# Reading a nanobody interface on a bacterial NUDIX hydrolase

A lysine projects from a strand of this bacterial NUDIX hydrolase, near a helix bearing acidic and aromatic side chains. This is the site the nanobody binder faces. All structures and outcomes here come from a computational model and, however plausible, remain untested by experiment.

Target sequence: MTNEILHNEKYLQLKAYVRENGTKWVYAHRPNAKDIAVIVPVVKKEDGEYVLFLITKRPPIFSENRAKYCLELPAGLVGDVNKDEDILEAIKRELAEESGYIADKIKICSKKVSSSAGMTSETSTIALACIDGLKEHKEPTDNDGGVICQRKLVKKEDVFEFIKDFELQGNAIGAQTLSGLFYYFFGK

Starting nanobody: EVQLVESGGGLVQPGGSLRLSCAASGFTFKFYEMSWVRQAPGKGLEWVSYIESYKDTTNYADSVKGRFTISRDNSKNTLYLQMNSLRAEDTASYYCAREAYYDTGADVWGQGTLVTVSS

The predicted pose of the binder on its target:
Amino acid sequence: MTNEILHNEKYLQLKAYVRENGTKWVYAHRPNAKDIAVIVPVVKKEDGEYVLFLITKRPPIFSENRAKYCLELPAGLVGDVNKDEDILEAIKRELAEESGYIADKIKICSKKVSSSAGMTSETSTIALACIDGLKEHKEPTDNDGGVICQRKLVKKEDVFEFIKDFELQGNAIGAQTLSGLFYYFFGK
Amino acid sequence: EVQLVESGGGLVQPGGSLRLSCAASGFTFKFYEMSWVRQAPGKGLEWVSYIESYKDTTNYADSVKGRFTISRDNSKNTLYLQMNSLRAEDTASYYCAREAYYDTGADVWGQGTLVTVSS
């Protein structure tokens, strides 16, 4: 098997997996990062648990699908954690930068969750972050270049209703948001 | 249909108190940030106060900080404004407003309730 680069941009490649019969599977590839961490921030308060979501603007999603906003979880690119950095430290850093929350505990739920296997080689690590909402936390330092419009806490029992309300307004839900919520509600 | 209906306005003397209510219907109230906005006679709109969906954060205009308290009861779909130590300059029509998810703009407004602070 061989992989050809069809077009090369600084942060994204268009590649083809070339089959033995010469037919090609064309896909998008990130050349500089081996994984993405998607973080489910679970904020514990006196009246229960809350999930932190990001409300974002994604120009391609708007231009092609007319969804003005997307519902996402905090996420970031992690390098080769075996070389430079423990994955848990990378997850804590990304969470703190995008949300200001400092997690007490990180649980890795799954390491190879594909996003859109027909079009991209991307997989993500899904992690739960346990956060004590009664502790002092910091302000976020990263709005991802204006992509993050709002940070929204939603009570655990309201999450599904919130997602439906958000969709009824014509907005999109990130696939990895749903993947993360699966592990929060049903994982062990 | 989405509606916001204010009540509780009236005539009050300086130093007095009033509690405004805003009844919400036609949408899932608990998911929306809410504001109070006022308009004094012959003046423009002035933002008064803001409250997050689950009461985590409240914020106030400097002109009312320490005197007004915004609150909400998500089980009753009702927004409140407790106004204490009222002054003549608080005389205005008070509007309940639903904030859009992402920005500074309100997308639904009530019809307002008049507060007159006068001797």

Residues are numbered sequentially along each chain, not by an antibody scheme. Every substitution is in the binder, and each variant is compared with its parent, the best design up to that point.

## 1. F31M and S53K

F31 in CDR1 rests against the target's D158, E161, F162 and D165, and its backbone hydrogen-bonds to target K152. S53 in CDR2 bonds to the same lysine. Will F31M and S53K let the binder engage the target more strongly in the model?

No, far less strongly, and no reliable pose emerges. Methionine lacks the flat ring, and K53 would put a positive charge beside target K152. Either could be responsible.

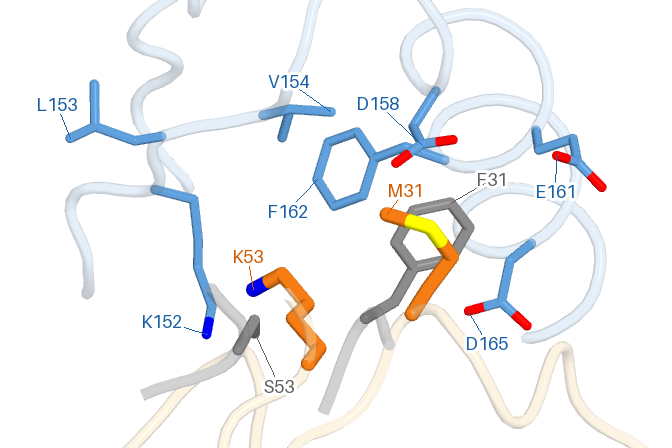
F31M and S53K near target K152, D158, E161 and F162, with old side chains in gray, new ones in orange and target residues in blue. Here and below, any dashes link polar atoms that lie close in one sampled model; the description keeps to bonds found in a majority of the models.

## 2. A100S and Y101L

In CDR3, A100 has no lasting contact, while Y101 lies against target I55 and F166 and hydrogen-bonds to Q169. Going by the prediction, would I regret ordering A100S with Y101L?

No, predicted binding improves, and this variant becomes the parent. S100 stays out of contact, while L101 meets target I55, K152 and F162. Binder Y102 shifts from target C149 to I55, binder Y54 gains a bond to the K155 backbone, and binder E33 loses its bond to Q150. Leucine may fit this greasy patch better, though the two substitutions are not separated.

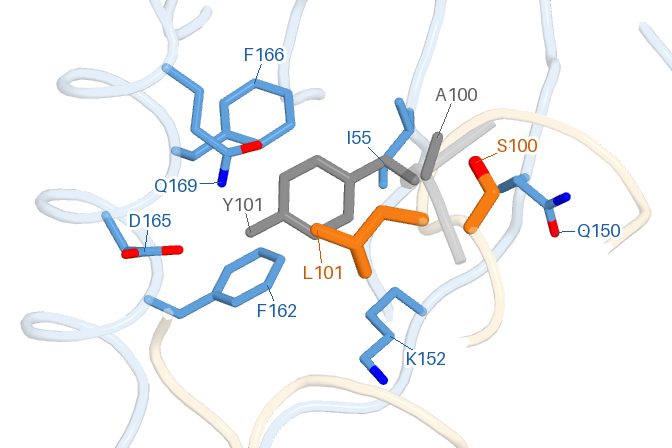
Y101L and A100S with target I55, K152, F162 and F166.

## 3. D103G

D103 in CDR3 only grazes target Y69 and Q150. Does D103G push predicted affinity up or down?

Up, and the substitution is carried forward. G103 merely brushes target C149 and Q150, so its own contacts do not explain the gain. Glycine's flexibility may help the loop settle its neighboring residues against the target.

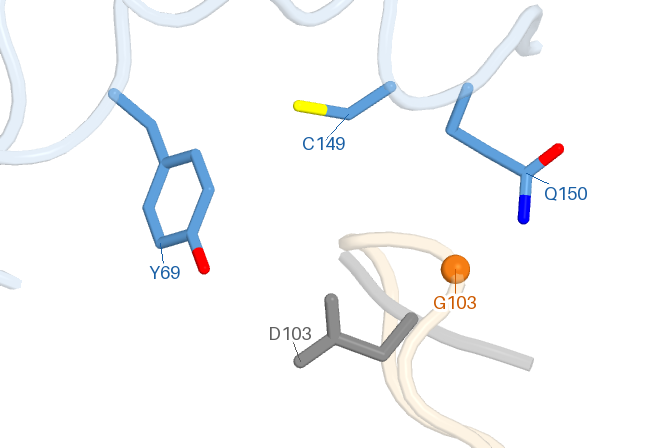
D103G beside target Y69, C149 and Q150.

## 4. F31I, L101D, Y102W and T104V

In this parent, F31 sits on the target helix and L101 touches target F162. Y102 lies against target I55, Y69 and F166 and hydrogen-bonds to Q169 and N171, while T104 skims Y69. Would F31I, L101D, Y102W and T104V together count as affinity-maturing in the model?

No, they erode predicted affinity severely, leaving no dependable pose. A charge at 101 beside a phenylalanine, a bulkier ring at 102 and the loss of the ring at 31 are all plausible causes.

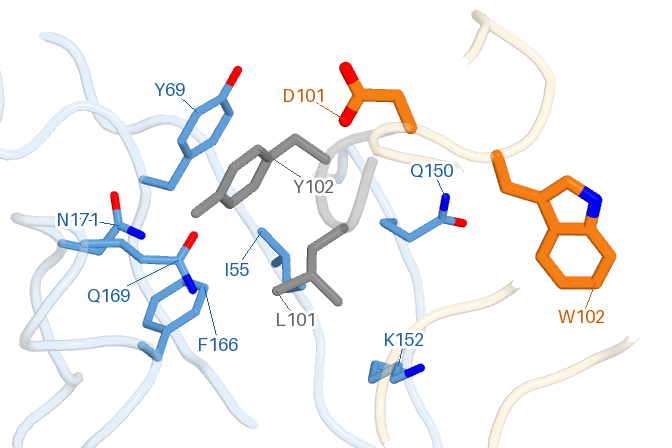
Y102W and L101D laid onto the earlier design's pose, near target I55, Y69, F166 and Q169.

## 5. K30R and E52D

K30 in CDR1 forms salt bridges with target D158 and E161, while E52 in CDR2 makes no consistent contact. Do K30R and E52D bring about stronger predicted binding than the parent's?

No, it weakens. R30 keeps the salt bridges and D52 remains out of contact, but binder T28 loses its hydrogen bond to target D165. These contacts do not show which substitution costs the binding.

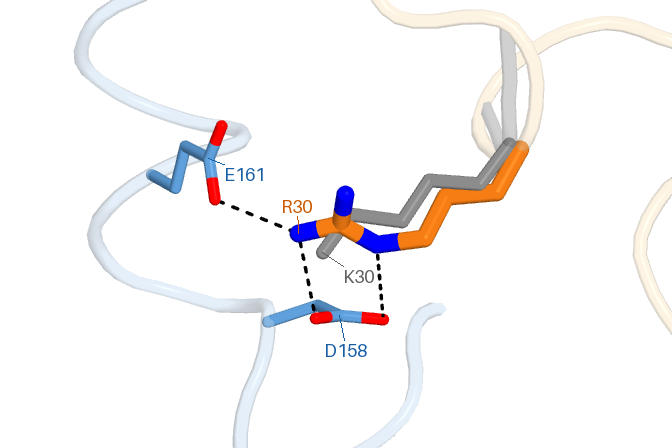
K30R facing target D158 and E161.

## 6. D56G

D56 in CDR2 pairs with target K45 in a salt bridge. Is D56G expected to let the binder engage more strongly?

No, about as strongly, so the parent stays. The bridge disappears, binder Y54 gains contact with target D158, and binder F31 loses contact with D165. The bridge probably contributes little, as is common for charge pairs exposed to water.

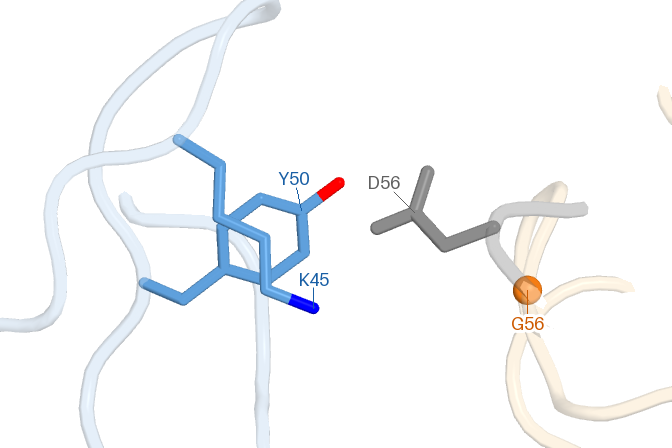
D56G near target K45 and Y50.

## 7. Y102P

Y102 touches target I55, Y69 and F166 and hydrogen-bonds to Q169 and N171. Is Y102P an order I'd regret, as far as predicted binding goes?

Probably, since it gets much worse. P102 retains only the contact with target Y69, and a restored bond from binder E33 to target Q150 does not compensate. Proline presumably cannot span the patch, and it has no hydroxyl for the amide side chains.

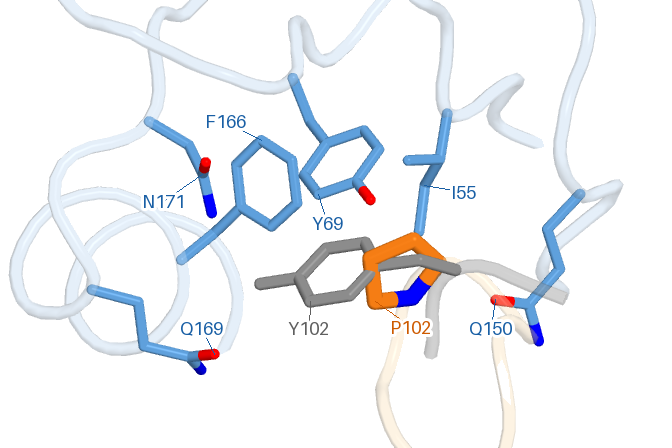
Y102P among target I55, Y69, F166, Q169 and N171.

## 8. T28I

T28 in CDR1 hydrogen-bonds to target D165. Which way does T28I move the computed affinity?

Neither way, it seems, and the parent is kept. I28 leans on target E161 and D165, while binder F31 loses its contact with D165. The new packing appears to roughly repay what is lost.

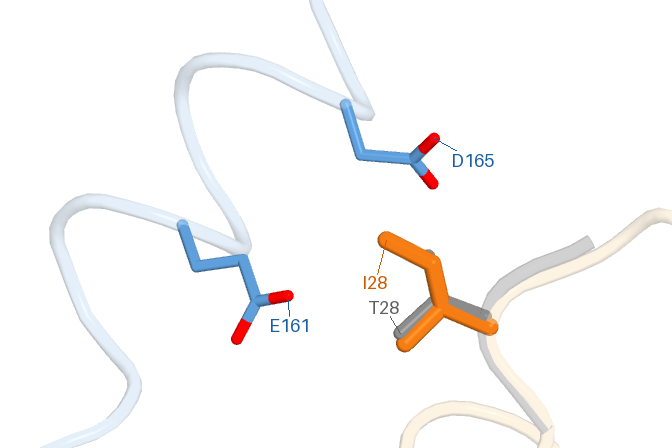
T28I beside target E161 and D165.

## 9. T28I and T104E

The parent still has T28 bonded to target D165, and its T104 makes only glancing contact with target Y69. Would T28I with T104E mature the predicted affinity?

No, it stays flat, and neither is adopted. I28 packs as before, and E104 gains a hydrogen bond to target Y69. That bond may be worth little more than the bonds to water it replaces.

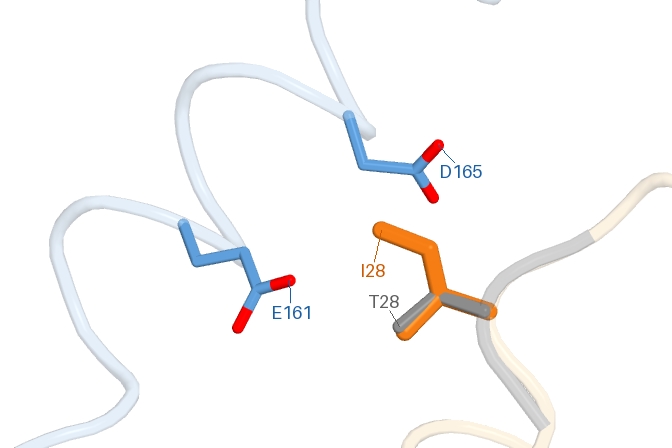
T28I with target E161 and D165.

## 10. F31Y and T104A

F31 nestles against target F162 and the surrounding acidic side chains, while T104 hardly reaches target Y69. Does the model give stronger binding with F31Y and T104A?

No, it gives far weaker binding and no trustworthy pose. Because position 104 makes so little contact and tolerates glutamate, F31Y is the likelier cause, though it is not tested alone. There may be no room for its added hydroxyl.

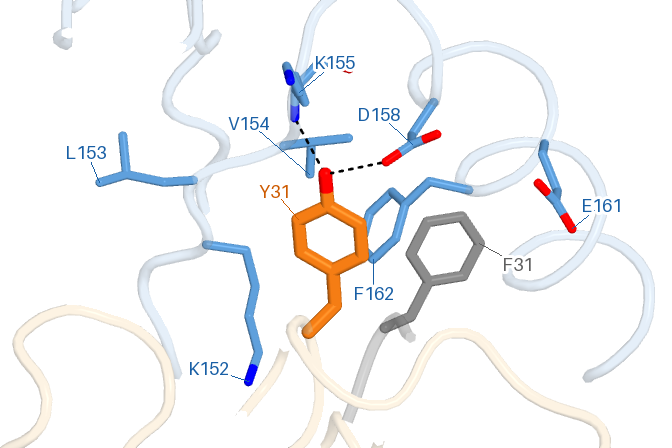
F31Y near target K152, V154, D158 and F162.

## 11. Y102I

The ring of Y102 covers target I55, Y69 and F166, and the residue bonds to Q169 and N171. Will Y102I make the modelled binder engage more strongly?

No, much less strongly. I102 reaches only target Y69. Binder L101 also loses target F162, and binder D56 loses target K45. Together with the proline result, this suggests that a hydrophobic side chain is not enough, and that tyrosine's reach and hydrogen bonding matter.

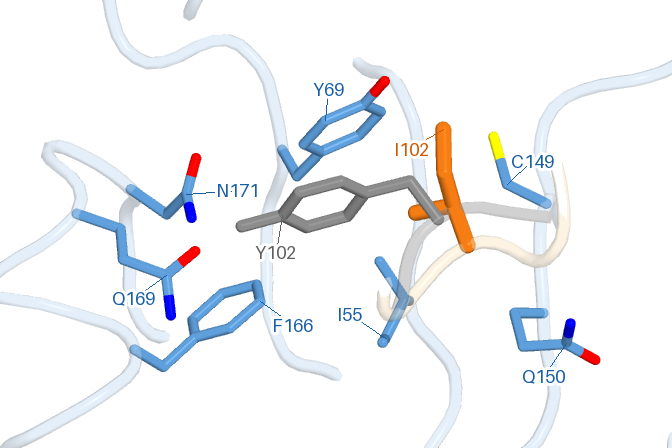
Y102I among target I55, Y69, F166, Q169 and N171.

## 12. F31Y and L101A

F31 and L101 both touch target F162. Would the predictions make me regret ordering F31Y with L101A?

Probably, as predicted binding falls steeply and the model finds no convincing pose. Alanine would withdraw hydrophobic surface from target F162 while tyrosine adds a polar group nearby. Their separate costs are unknown.

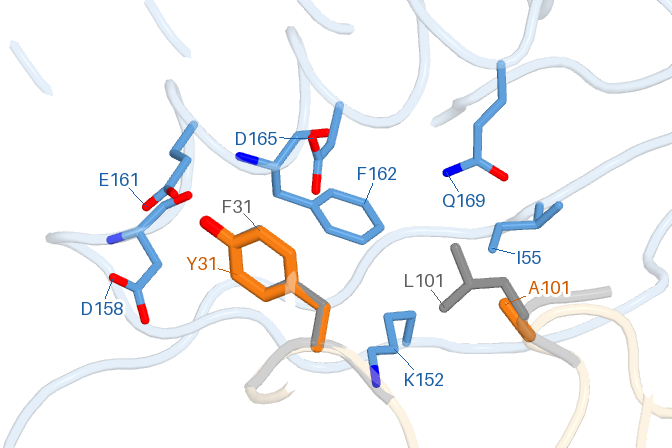
F31Y and L101A laid onto the earlier design's pose, near target I55, K152 and F162.

## 13. Y32M

Y32 in CDR1 hydrogen-bonds to target Q169. Does Y32M send the expected affinity up or down?

Down. M32 holds no stable contact, although binder L101 picks up target I55 and F166. Methionine cannot stand in for the tyrosine hydroxyl, and the extra packing apparently falls short of replacing that bond.

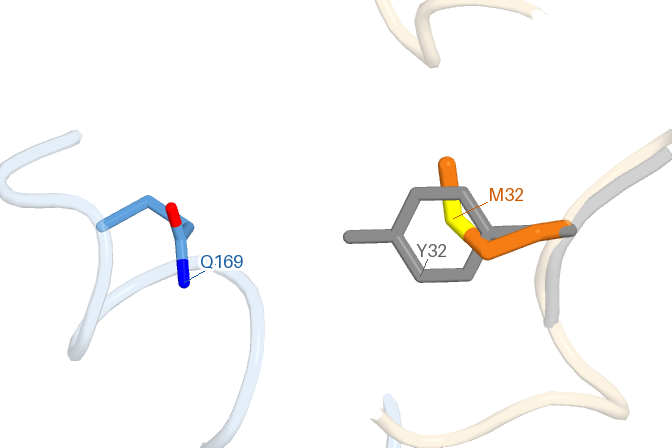
Y32M near target Q169.

## 14. Y54D and Y102H

Y54 in CDR2 lies against target Y50 and K155 and hydrogen-bonds to D158 and the K155 backbone. Y102 occupies the patch around target F166. Would Y54D with Y102H be considered an affinity-maturing change in the model?

No, predicted affinity erodes sharply, with no credible pose. Aspartate would give up the ring and bring a like charge toward target D158, while histidine is shorter than tyrosine. Both may contribute.

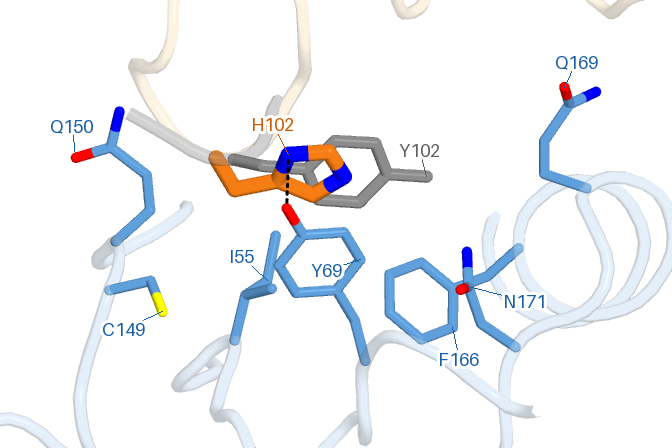
Y102H near target I55, Y69, F166, Q169 and N171.

## 15. K30E, Y32L, S53R and D56E

K30 pairs with target D158 and E161, Y32 bonds to target Q169, S53 to target K152, and D56 pairs with target K45. Do K30E, Y32L, S53R and D56E yield stronger predicted binding than the parent's?

No, it is far weaker, and the binder's placement becomes uncertain. E30 would face acids, R53 would face a lysine, and L32 lacks a hydroxyl. Charge repulsion is a reasonable explanation, but no substitution is isolated.

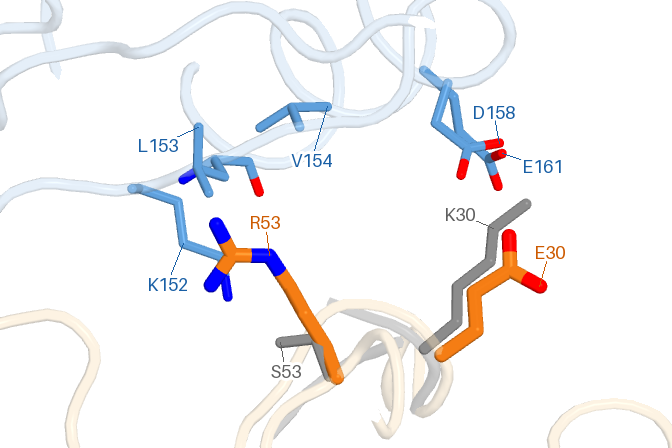
K30E and S53R laid onto the earlier design's pose, near target K152, D158 and E161.

## 16. F31Y and Y54D

F31 packs against target D158 and F162, while Y54 bonds to D158 and rests on target Y50 and K155. Will F31Y and Y54D let the binder engage more strongly, as modelled?

No, far less strongly, with no well-defined pose. Each substitution has already appeared in a variant that fared as poorly. This suggests that the rings flanking target D158 are sensitive to change, without separating their roles.

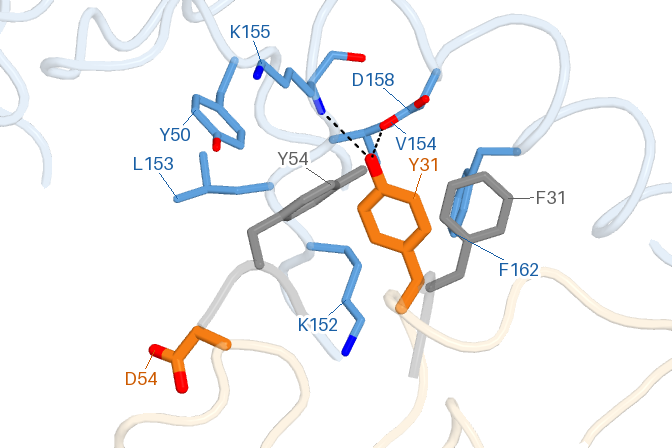
F31Y and Y54D near target Y50, K155, D158 and F162.

## 17. T28I, K30R, E33D and K55G

T28 bonds to target D165, and K30 pairs with target D158 and E161. E33 in CDR1 now scarcely reaches target K152, and binder K55 in CDR2 has no regular partner. On predicted binding, would I regret ordering T28I, K30R, E33D and K55G together?

No, it improves, and all four are carried forward. I28 packs against target E161 and D165, R30 preserves the salt bridges, D33 forms a salt bridge with target K152, and G55 stays clear.

T28I alone was neutral, and K30R appeared in a weaker variant. That makes the D33 bridge an attractive explanation, but an effect of glycine on the loop or of the whole combination is also possible.

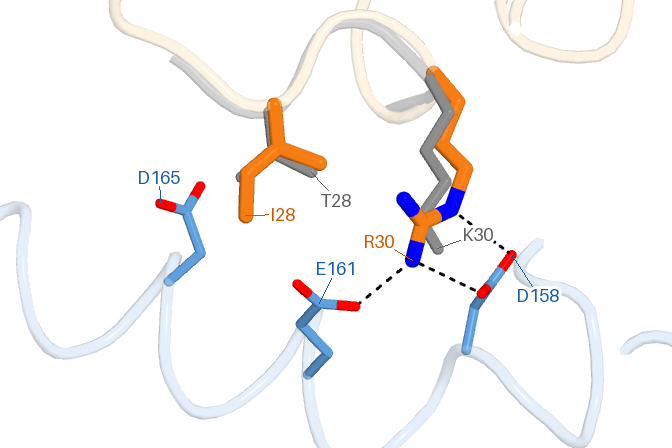
K30R and T28I against target D158, E161 and D165.

## 18. S53F

S53 hydrogen-bonds to target K152. Does S53F push the computed affinity up or down?

Down, by a wide margin. F53 presses against target K152 without the hydrogen bond. Binder F31 loses its backbone bond to that lysine, and binder L101 loses target F162. The ring probably crowds a spot suited to a small polar residue, consistent with the poor results of variants carrying lysine or arginine here.

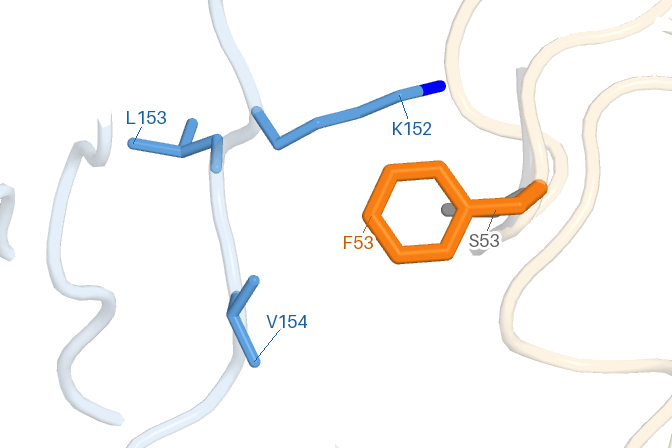
S53F beside target K152, L153 and V154.

## The best design and what the target wants

Variant 17 is the best overall. It carries T28I, K30R, E33D, K55G, A100S, Y101L and D103G, has a confidently modelled interface, and is predicted to bind far better than the starting nanobody.

Final nanobody: EVQLVESGGGLVQPGGSLRLSCAASGFIFRFYDMSWVRQAPGKGLEWVSYIESYGDTTNYADSVKGRFTISRDNSKNTLYLQMNSLRAEDTASYYCARESLYGTGADVWGQGTLVTVSS

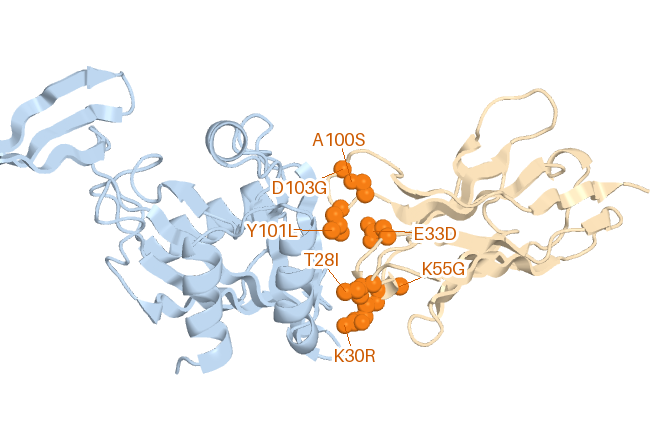
The final complex, with the target in pale blue, the binder in pale orange and side chains that differ from the start as orange spheres.

The predictions favor surrounding target K152 with compact polar partners: the binder's S53, D33 and the backbone of F31. They also favor a positive side chain at binder position 30, facing target D158 and E161.

Aromatic residues carry much of the remaining interface. Single substitutions support tyrosine at binder position 102, spanning target I55, Y69 and F166 and bonding to Q169 and N171, and tyrosine at 32, also bonding to Q169. Keeping F31 against target F162 and Y54 against target Y50 and K155 is favored too, though that evidence comes from combined substitutions.

In CDR3, the model prefers glycine at 103 and leucine at 101, the latter introduced alongside S100. Binder positions 28, 56 and 104 appear more forgiving.

The predictions argue against bulk at binder position 53 and against replacing the tyrosine at 102 or 32 with an aliphatic side chain. Less directly, they argue against even an added hydroxyl at 31, a charge at 101, and like charges facing target K152 or the acidic helix.